# Designing a minibinder against a methyltransferase domain protein

The target is a methyltransferase type 11 domain-containing protein from Actinomycetes, and the sequence shown may be just one domain of it. The binding site spans helices, strands and loops, mixing hydrophobic side chains with arginines.

Target sequence: MRKTGMSTDLLLRRASAGLPCWVRNTQGARRALPLDRWMGGDSASPADRIADRVMLTGCHGATVDLGCGPGRLTAALVSAGVTALGVDSSFTAVQLTIRRGGVALHRDIFAPLPRSGNWDRVLLADGNIGIGGEPVRVLRRARELLQPRGIVIAEVDPPTTAGVRHELLRWETEHLAGDWFAWASVGVAAVSEVARVAGLRVIDVLQHANRHFVRMEWA

Starting minibinder, 67 residues: MSEEEREFQGPVRRLRLLFEFLAESGETIEEILEDPSVRVLFSKMEDAPDEFKREVWELIEEFRRRR

Structure prediction before any mutation:
């Protein structure tokens, strides 16, 4: 779907340099990005580190991290001895993941991936259920990657997001703007319906510090 | 364990993991060696002692023989 890692590459390069950037929607509203959370480690707040641990504690067995970004979760899993692979369409993200001790491939999450049908866990952190603006498609892809008893662990929006919100977004800096890309935000109250359409069933909902995580299995 | 062992054993282990993933996807050793992620790890081995460089070469030869 998204072939251009250039918007994410620009974002990650600027975040690594400590330079400001944000997303803007088609109505002109802009939102700060949780770059410190994405970078993790010493950059992350204590609350964000605990929230990450909620996701990581559920990762038993071979785990693929879809849209791994700078690789905080993938690297933590590899460090803990888990067979883990990050996947990201941004080469900068893959480099950052490898640099911090992770393992990642520069791939579109919808392209052929190793161990398809045999992963024990699929991670969709940081709202990645919404990649491409097609959360059902993302969850169907996660289901395809899983072995039949595997679990998808996804981060979703708090209840203040009603339903599924579709947007066109772009990354911006003071002087540059990236291309528009589609994104979806899935509220926690809506996720069971999205999962059901994708052939998954929600089996658990966890939260910490207003961050919400769902675990899903084959329906 | 020496600092050198920690510094270069990690990349060697992760190269094996990437090779296994990529081979499972049906890629040939030639395609694996050109993979951008593999190349990033190779660059971390540029200053490695000869024993670790030999481990990488033996890993490559192992996967060549799997054909």
């Amino acid at each position: 779907m998204r072939k251009t890692g250039m918007s994410t590459d620009l974002l990650l390069r600027r975040a690594s340099a400590g330079l400001p950037c944000w997303v803007r929607n088609t109505q002109g509203a802009r939102r700060a990005l949780p770059l410190d959370r994405w970078m993790g480690g010493d950059s992350a707040s204590p609350a964000d580190r605990i929230a990450d641990r909620v996701m990581l504690t559920g990762c038993h067995g071979a785990t693929v991290d879809l849209g791994c970004g700078p690789g905080r979760l993938t690297a933590a899993l590899v460090s803990a001895g888990v067979t883990a692979l990050g996947v990201d369409s941004s080469f900068t993200a893959v480099q950052l993941t490898i640099r911090r001790g992770g393992v990642a491939l520069h791939r579109d999450i919808f392209a052929p991936l190793p161990r398809s049908g045999n992963w024990d866990r699929v991670l969709l952190a940081d709202g990645n259920i919404g990649i491409g603006g097609e959360p059902v498609r993302v969850l169907r892809r996660a289901r395809e990657l899983l072995q039949p008893r595997g679990i998808v662990i996804a981060e979703v929006d708090p209840p203040t997001t009603a339903g599924v919100r579709h947007e066109l977004l772009r990354w911006e800096t003071e002087h540059l703007a990236g291309d528009w890309f589609a994104w979806a935000s899935v509220g926690v109250a809506a996720v069971s319906e999205v999962a059901r359409v994708a052939g998954l069933r929600v089996i658990d909902v966890l939260q910490h510090a207003n961050r919400h995580f769902v675990r899903m299995e084959w329906a | 364990m020496s600092e050198e062992e920690r510094e270069f054993q990690g990349p060697v282990r992760r190269l094996r993991l990437l090779f296994e993933f990529l081979a499972e996807s049906g890629e040939t050793i030639e395609e694996i060696l050109e993979d951008p992620s593999v190349r990033v790890l190779f660059s971390k081995m540029e200053d490695a002692p000869d024993e670790f460089k030999r481990e990488v070469w033996e890993l490559i030869e192992e996967f060549r023989r799997r054909r």

The binder meets the site with its first and third helices and nearby loop residues. All complexes here are computed models, so the binding outcomes are predictions rather than measurements. Each round mutates the parent sequence, meaning the best binder so far, and is compared with it.

## Round 1

Is P36E with K44E a neutral change as far as binding goes?

Prediction: No, it is modelled as beneficial. In the binder's third helix, Pro36 rests against target Phe91. Glu36 keeps that contact and also packs against and hydrogen-bonds to target His106. Binder residue 44 only grazes target Arg99 either way, though removing a positive charge near an arginine may help. Neither mutation can be credited alone, and both enter the parent sequence.

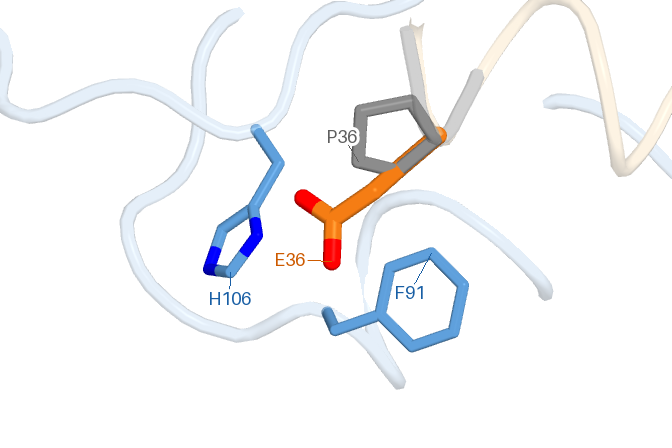
P36E beside target Phe91 and His106, with the old side chain gray, the new one orange and target residues blue. Here and below, any dashes link polar atoms that lie close in one sampled model; the text counts only contacts that most of the models share.

## Round 2

Would the P11I, S25E and L41F variant outcompete the parent sequence for the target?

Prediction: Yes, plausibly it would. In the binder's first helix, Ser25 only brushes target Leu113 and Pro114, whereas the longer Glu25 packs against them and forms a salt bridge with target Arg107, a possible source of the gain. Binder Phe41 touches target Ile98 as leucine does, and position 11 makes no stable contact.

Elsewhere, binder Ser37 gains a hydrogen bond to the target's His106 backbone and binder Val40 meets target Gln95, while binder Glu36 stops packing against His106. All three mutations carry forward.

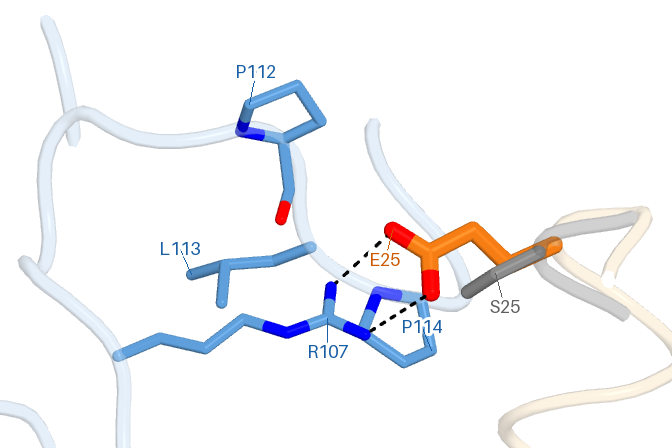
S25E with target Arg107, Pro112, Leu113 and Pro114.

## Round 3

Does the F8Y, I11L and T28S variant hold on to the target more tightly?

Prediction: Seemingly not; its modelled grip stays similar. Binder positions 8 and 11 in the first helix and 28 in a loop make no lasting target contact before or after. The parent sequence stands.

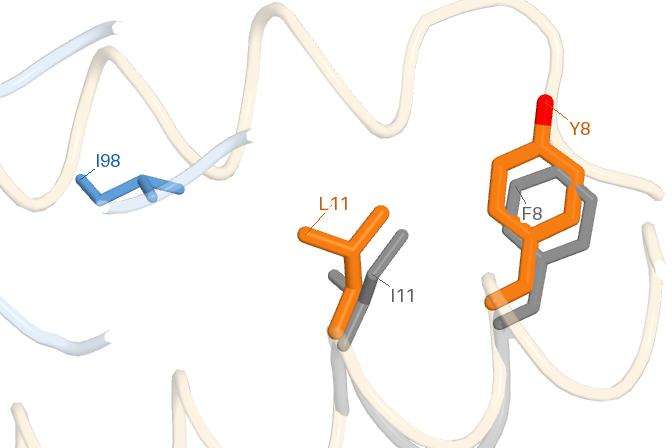
I11L and F8Y, shown with target Ile98.

## Round 4

Tighter or looser binding after E24D and R39Q?

Prediction: Neither, really. Either acid at binder position 24 only skims target Arg115, and binder position 39, in the third helix, has no regular partner on the target. Neither mutation is kept.

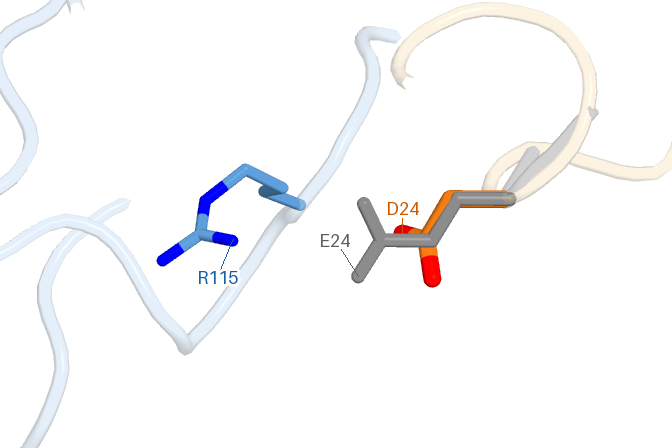
E24D with target Arg115.

## Round 5

Are E25G, E27Y and F41W together neutral for binding?

Prediction: No, they are modelled as highly detrimental. With no side chain, binder Gly25 loses the salt bridge to target Arg107 and the packing against Leu113 and Pro114. Binder loop residue 27 trades its own Arg107 salt bridge for a hydrogen bond.

Binder Trp41 adds packing against target Val103 and a hydrogen bond to the Ala104 backbone, while binder Ser37 loses its bond there. Stripping the acids from around target Arg107 may outweigh the new contacts. The variant is dropped.

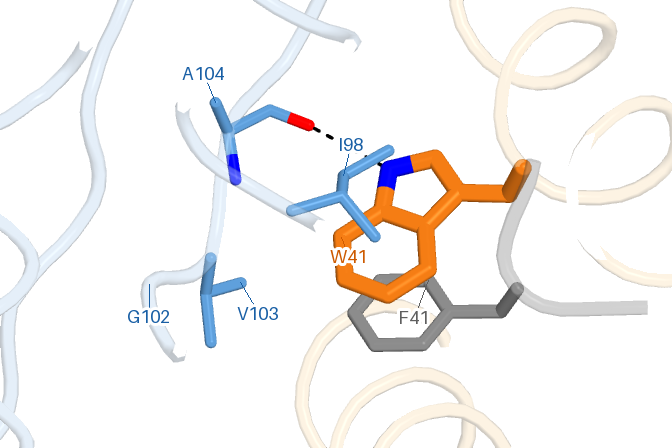
F41W with target Ile98, Gly102, Val103 and Ala104.

## Round 6

Would the E4R, E7Y and R39Q variant outcompete the parent sequence?

Prediction: Plausibly not; they look evenly matched. None of these binder positions engages the target consistently, which probably explains why changing their charges matters so little. The parent sequence is unchanged.

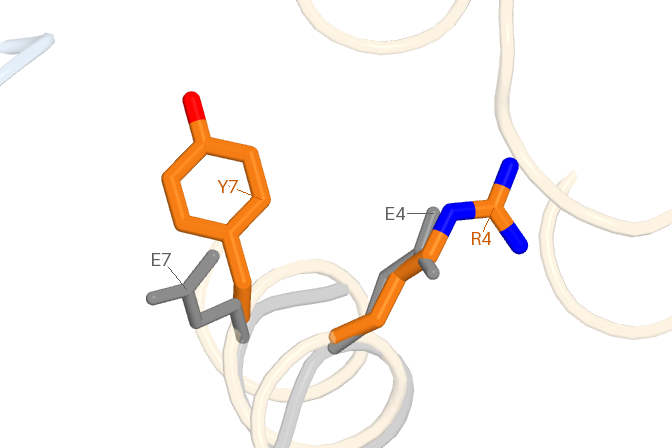
E7Y and E4R, with no target residue close enough to draw.

## Round 7

Does the R14A, E36G and E44V variant hold the target more tightly?

Prediction: Seemingly not; its computed grip loosens greatly. Arg14, in the binder's first helix, lies against target Val78, Gly101 and Val103 and hydrogen-bonds to the backbone of Ile98 and Gly102. Alanine retains only the Val103 contact. Binder Gly36 lets go of target Phe91 and His106, and binder Val44 cannot form the salt bridge that Glu44 now makes with target Arg99. Any of these losses could contribute, and no mutation is kept.

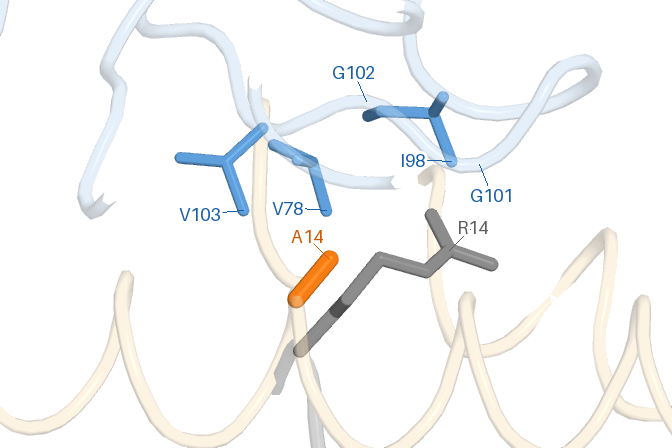
R14A with target Val78, Ile98, Gly101, Gly102 and Val103.

## Round 8

Tighter or looser binding after L18K and L22R?

Prediction: Much looser. These first-helix leucines together cover target Val103 and Leu105. Binder Lys18 still packs there and even hydrogen-bonds to the target's Ala104 backbone, but burying its charge is probably costly. Binder Arg22 leaves Leu105 and sits near the like-charged target Arg107, whose salt bridge with binder Glu27 disappears. Both leucines stay.

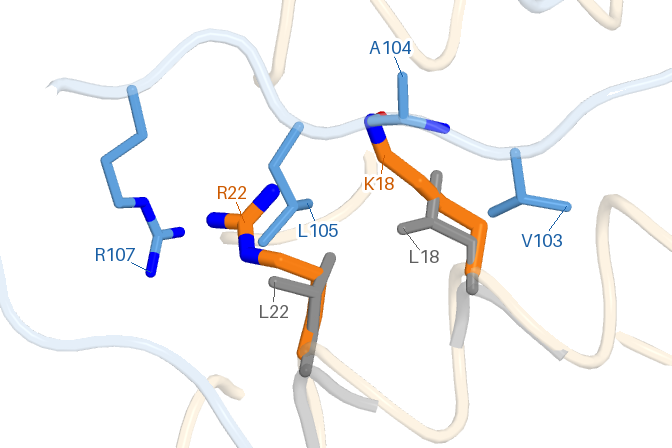
L18K and L22R with target Val103, Ala104, Leu105 and Arg107.

## Round 9

Is combining L18V, F21Y and E44R a neutral change for binding?

Prediction: No, it is expected to be detrimental. The shorter binder Val18 hardly reaches target Val103 and Leu105. Binder Tyr21 keeps most of phenylalanine's contacts, exchanging target Thr83 and Ala84 for Val103. Binder Arg44 replaces the salt bridge to target Arg99 with a like charge. Thinner packing and repulsion may both contribute, and the parent sequence stands.

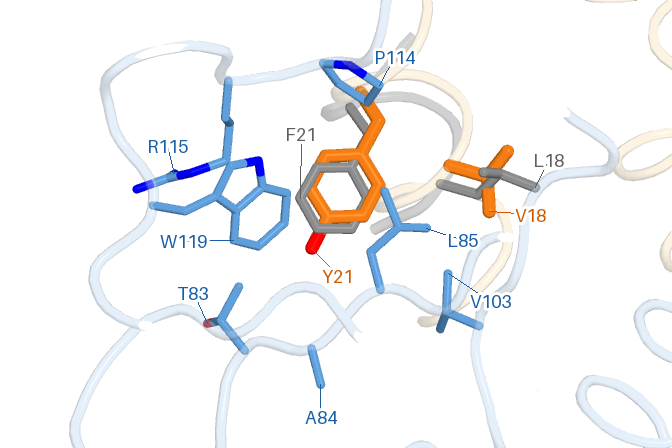
F21Y and L18V with target residues including Thr83, Ala84, Leu85 and Val103.

## Round 10

Would the E27D and S37T variant outcompete the parent sequence?

Prediction: No, plausibly it would lose. Ser37, in the binder's third helix, hydrogen-bonds to the target strand's backbone at Ala104 and His106. Thr37 instead packs against target Val94 and Ile98, perhaps because a branched side chain fits poorly against the strand. The shorter binder Asp27 also loses the salt bridge to target Arg107. Neither mutation carries forward.

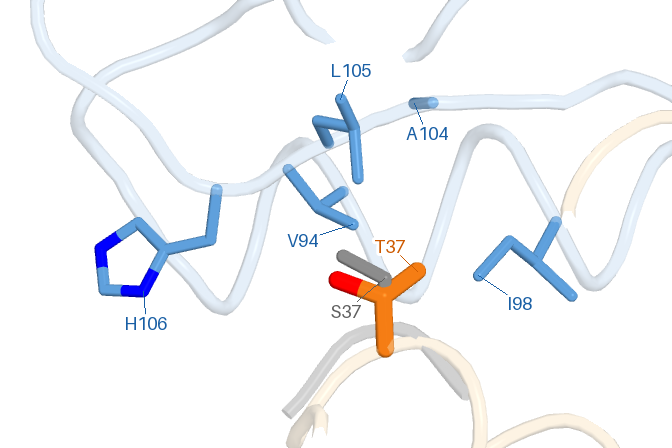
S37T with target Val94, Ile98, Ala104, Leu105 and His106.

## Round 11

Does the F21M, D35E and V40I variant hold on more tightly?

Prediction: Seemingly not; its modelled grip is much the same. Phe21, in the binder's first helix, nestles among target Thr83, Ala84, Leu85, Pro114, Arg115 and Trp119. Methionine retains the hydrophobic Leu85, Pro114 and Trp119. Binder Ile40 keeps valine's contacts with target Phe91, Gln95 and Ile98.

Binder loop residue Glu35 gains a salt bridge to target Arg107, while binder Ser37 loses its bond to target His106. Gains and losses may cancel, and the parent sequence remains.

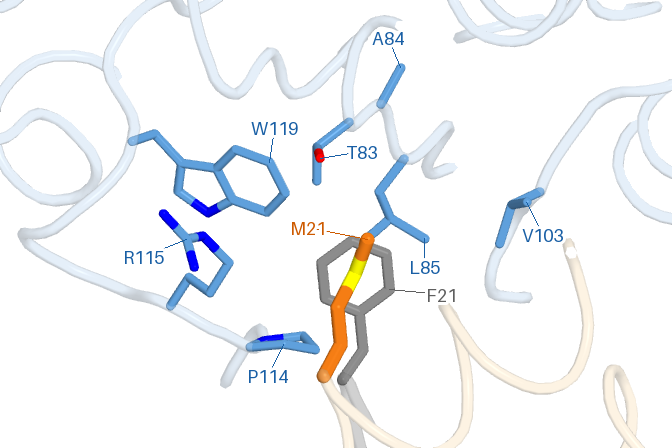
F21M with target residues including Leu85, Pro114 and Trp119.

## Round 12

Tighter or looser binding after L17K and F21A?

Prediction: Far looser. Binder Ala21 reaches only target Pro114, abandoning the rest of the ring's pocket. Binder residue 17 is marginal to the interface before and after, so the emptied pocket is the likelier cause, though it is not tested alone. Both mutations are discarded.

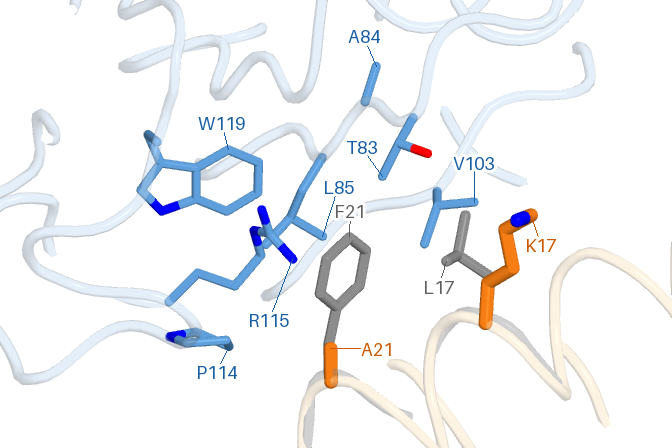
F21A and L17K with target residues including Thr83, Leu85, Pro114 and Trp119.

## Round 13

Is F21M with E24D neutral as far as binding goes?

Prediction: Yes, it is computed to be about neutral. Binder Met21 again contacts target Leu85, Pro114 and Trp119, and binder Asp24 gives up only a glancing touch on target Arg115. With no added salt bridge to compensate, methionine appears an adequate substitute for the ring. The parent sequence is retained.

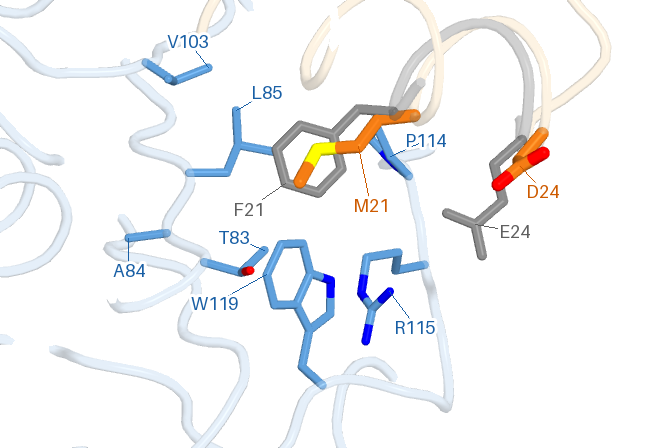
F21M and E24D with target residues including Leu85, Pro114, Arg115 and Trp119.

## Round 14

Would the R14Q, F21L and E27H variant outcompete the parent sequence?

Prediction: No, plausibly it would lose by a wide margin. Binder Gln14 still touches target Gly101 and Val103 but loses Val78 and the backbone hydrogen bonds to Ile98 and Gly102. Binder Leu21 keeps only target Leu85, Pro114 and Arg115, and binder His27 forfeits the salt bridge to target Arg107. Alongside round 7, this suggests that arginine's reach and hydrogen bonding matter. Nothing carries forward.

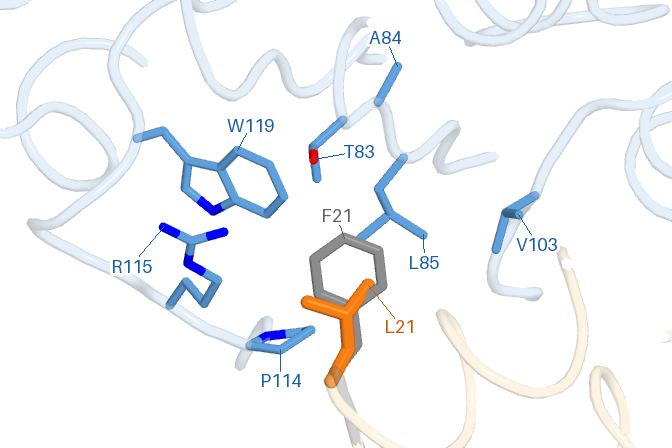
F21L with target residues including Leu85, Pro114 and Arg115.

## Round 15

Does the F21L, E36K and E44Y variant grip the target more tightly?

Prediction: Seemingly not; its expected hold stays similar. Binder Leu21 makes the same contacts as in round 14, pointing to the other mutations for that decline. Binder Lys36 packs against target Phe91 and His106 without the hydrogen bond. Binder Tyr44 loses its salt bridge but lies against target Ile98 and Arg99 and hydrogen-bonds to the Gln95 backbone, which may compensate. The parent sequence stays.

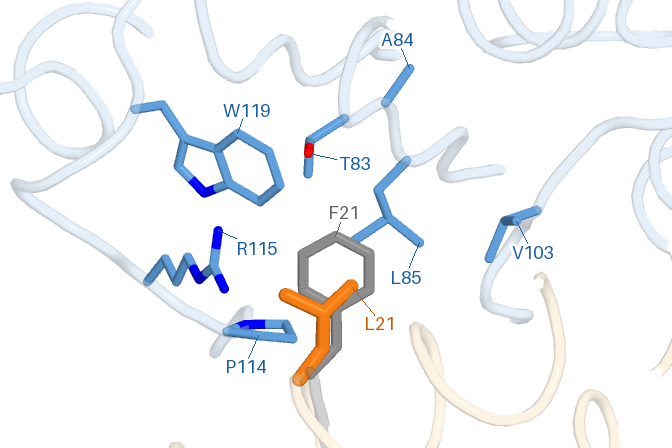
F21L with target residues including Thr83, Leu85, Pro114 and Trp119.

## Round 16

Tighter or looser binding after E25D and S37V?

Prediction: Looser. Lacking a hydroxyl, binder Val37 loses the backbone hydrogen bonds and, like threonine, meets target Val94 and Ile98. Binder Asp25 still pairs with target Arg107 but no longer reaches Leu113, and binder Leu18 slips off target Leu105. The echo of round 10 suggests a preference for serine. Neither mutation is kept.

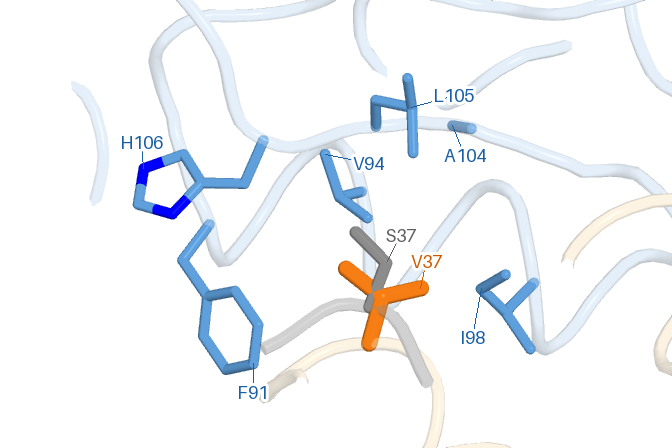
S37V with target residues including Val94, Ile98, Ala104 and His106.

## Round 17

Are E24D and E27L together a neutral change for binding?

Prediction: Yes, roughly neutral in the models. Binder Asp24 loses its faint contact with target Arg115, and binder Leu27 loses the salt bridge to target Arg107. That bridge seems dispensable, perhaps because binder Glu25 still pairs with the same arginine. This points toward S37T in round 10 and R14Q in round 14 as the costly mutations. The parent sequence stands.

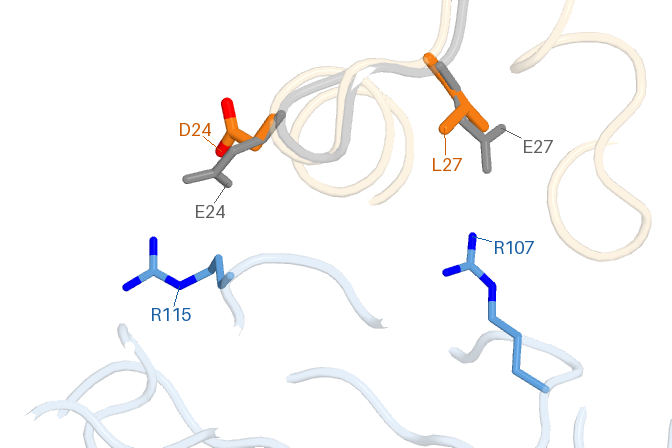
E27L and E24D with target Arg107 and Arg115.

## Round 18

Would the F21L, F41K and E44K variant outcompete the parent sequence?

Prediction: No, plausibly it would lose heavily. The variant cannot be placed reliably on the target, so contacts cannot explain the result. Since F21L is tolerated in round 15, suspicion falls on the lysines, which replace the binder's hydrophobic partner for target Ile98 and its acidic partner for target Arg99. The variant is set aside.

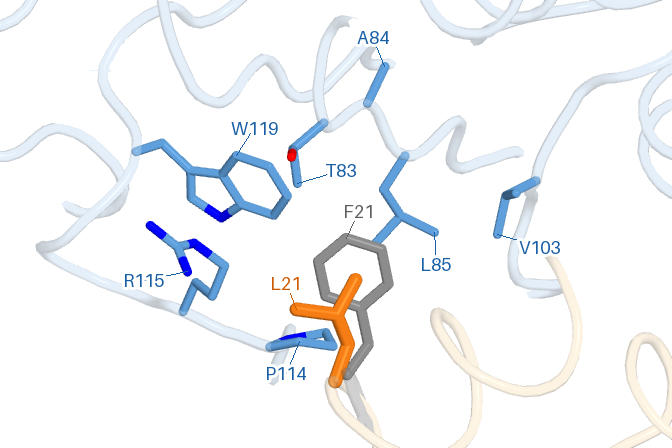
F21L, with the variant laid onto the parent's pose, beside target residues including Leu85, Pro114 and Trp119.

## What this target wants from a binder

The best design comes from round 2. It carries P11I, S25E, P36E, L41F and K44E, and is predicted to bind far better than the start, with a confidently modelled interface.

Final sequence: MSEEEREFQGIVRRLRLLFEFLAEEGETIEEILEDESVRVFFSEMEDAPDEFKREVWELIEEFRRRR

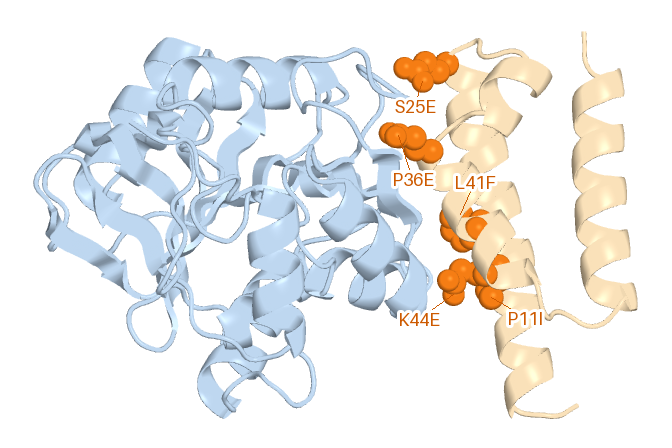
The final complex, with the target pale blue, the binder pale orange and side chains that differ from the start as orange spheres.

Because mutations come in groups, preferences at single positions are inferences. In the binder's first helix, the predictions favor Arg14 for reaching the target backbone, and Leu18 and Leu22 for covering the target's Val103 and Leu105 patch. Position 21 needs a sizeable hydrophobic side chain, with methionine or leucine tolerated in place of phenylalanine. Binder Glu25 suits target Arg107 and its neighboring loop residues, while binder Glu27 appears optional.

In the third helix, they favor a small Ser37 bonded to the target strand, and hydrophobic residues at 40 and 41 against target Ile98. Glutamates suit binder positions 36 and 44, although lysine at 36 with tyrosine at 44 is tolerated.

The predictions argue against shortening binder Arg14, cutting positions 21 or 25 down to a tiny residue, placing a branched side chain at 37, or bringing positive charge to 18, 22, 41 or 44, where it would face the target's hydrophobic patches or arginines.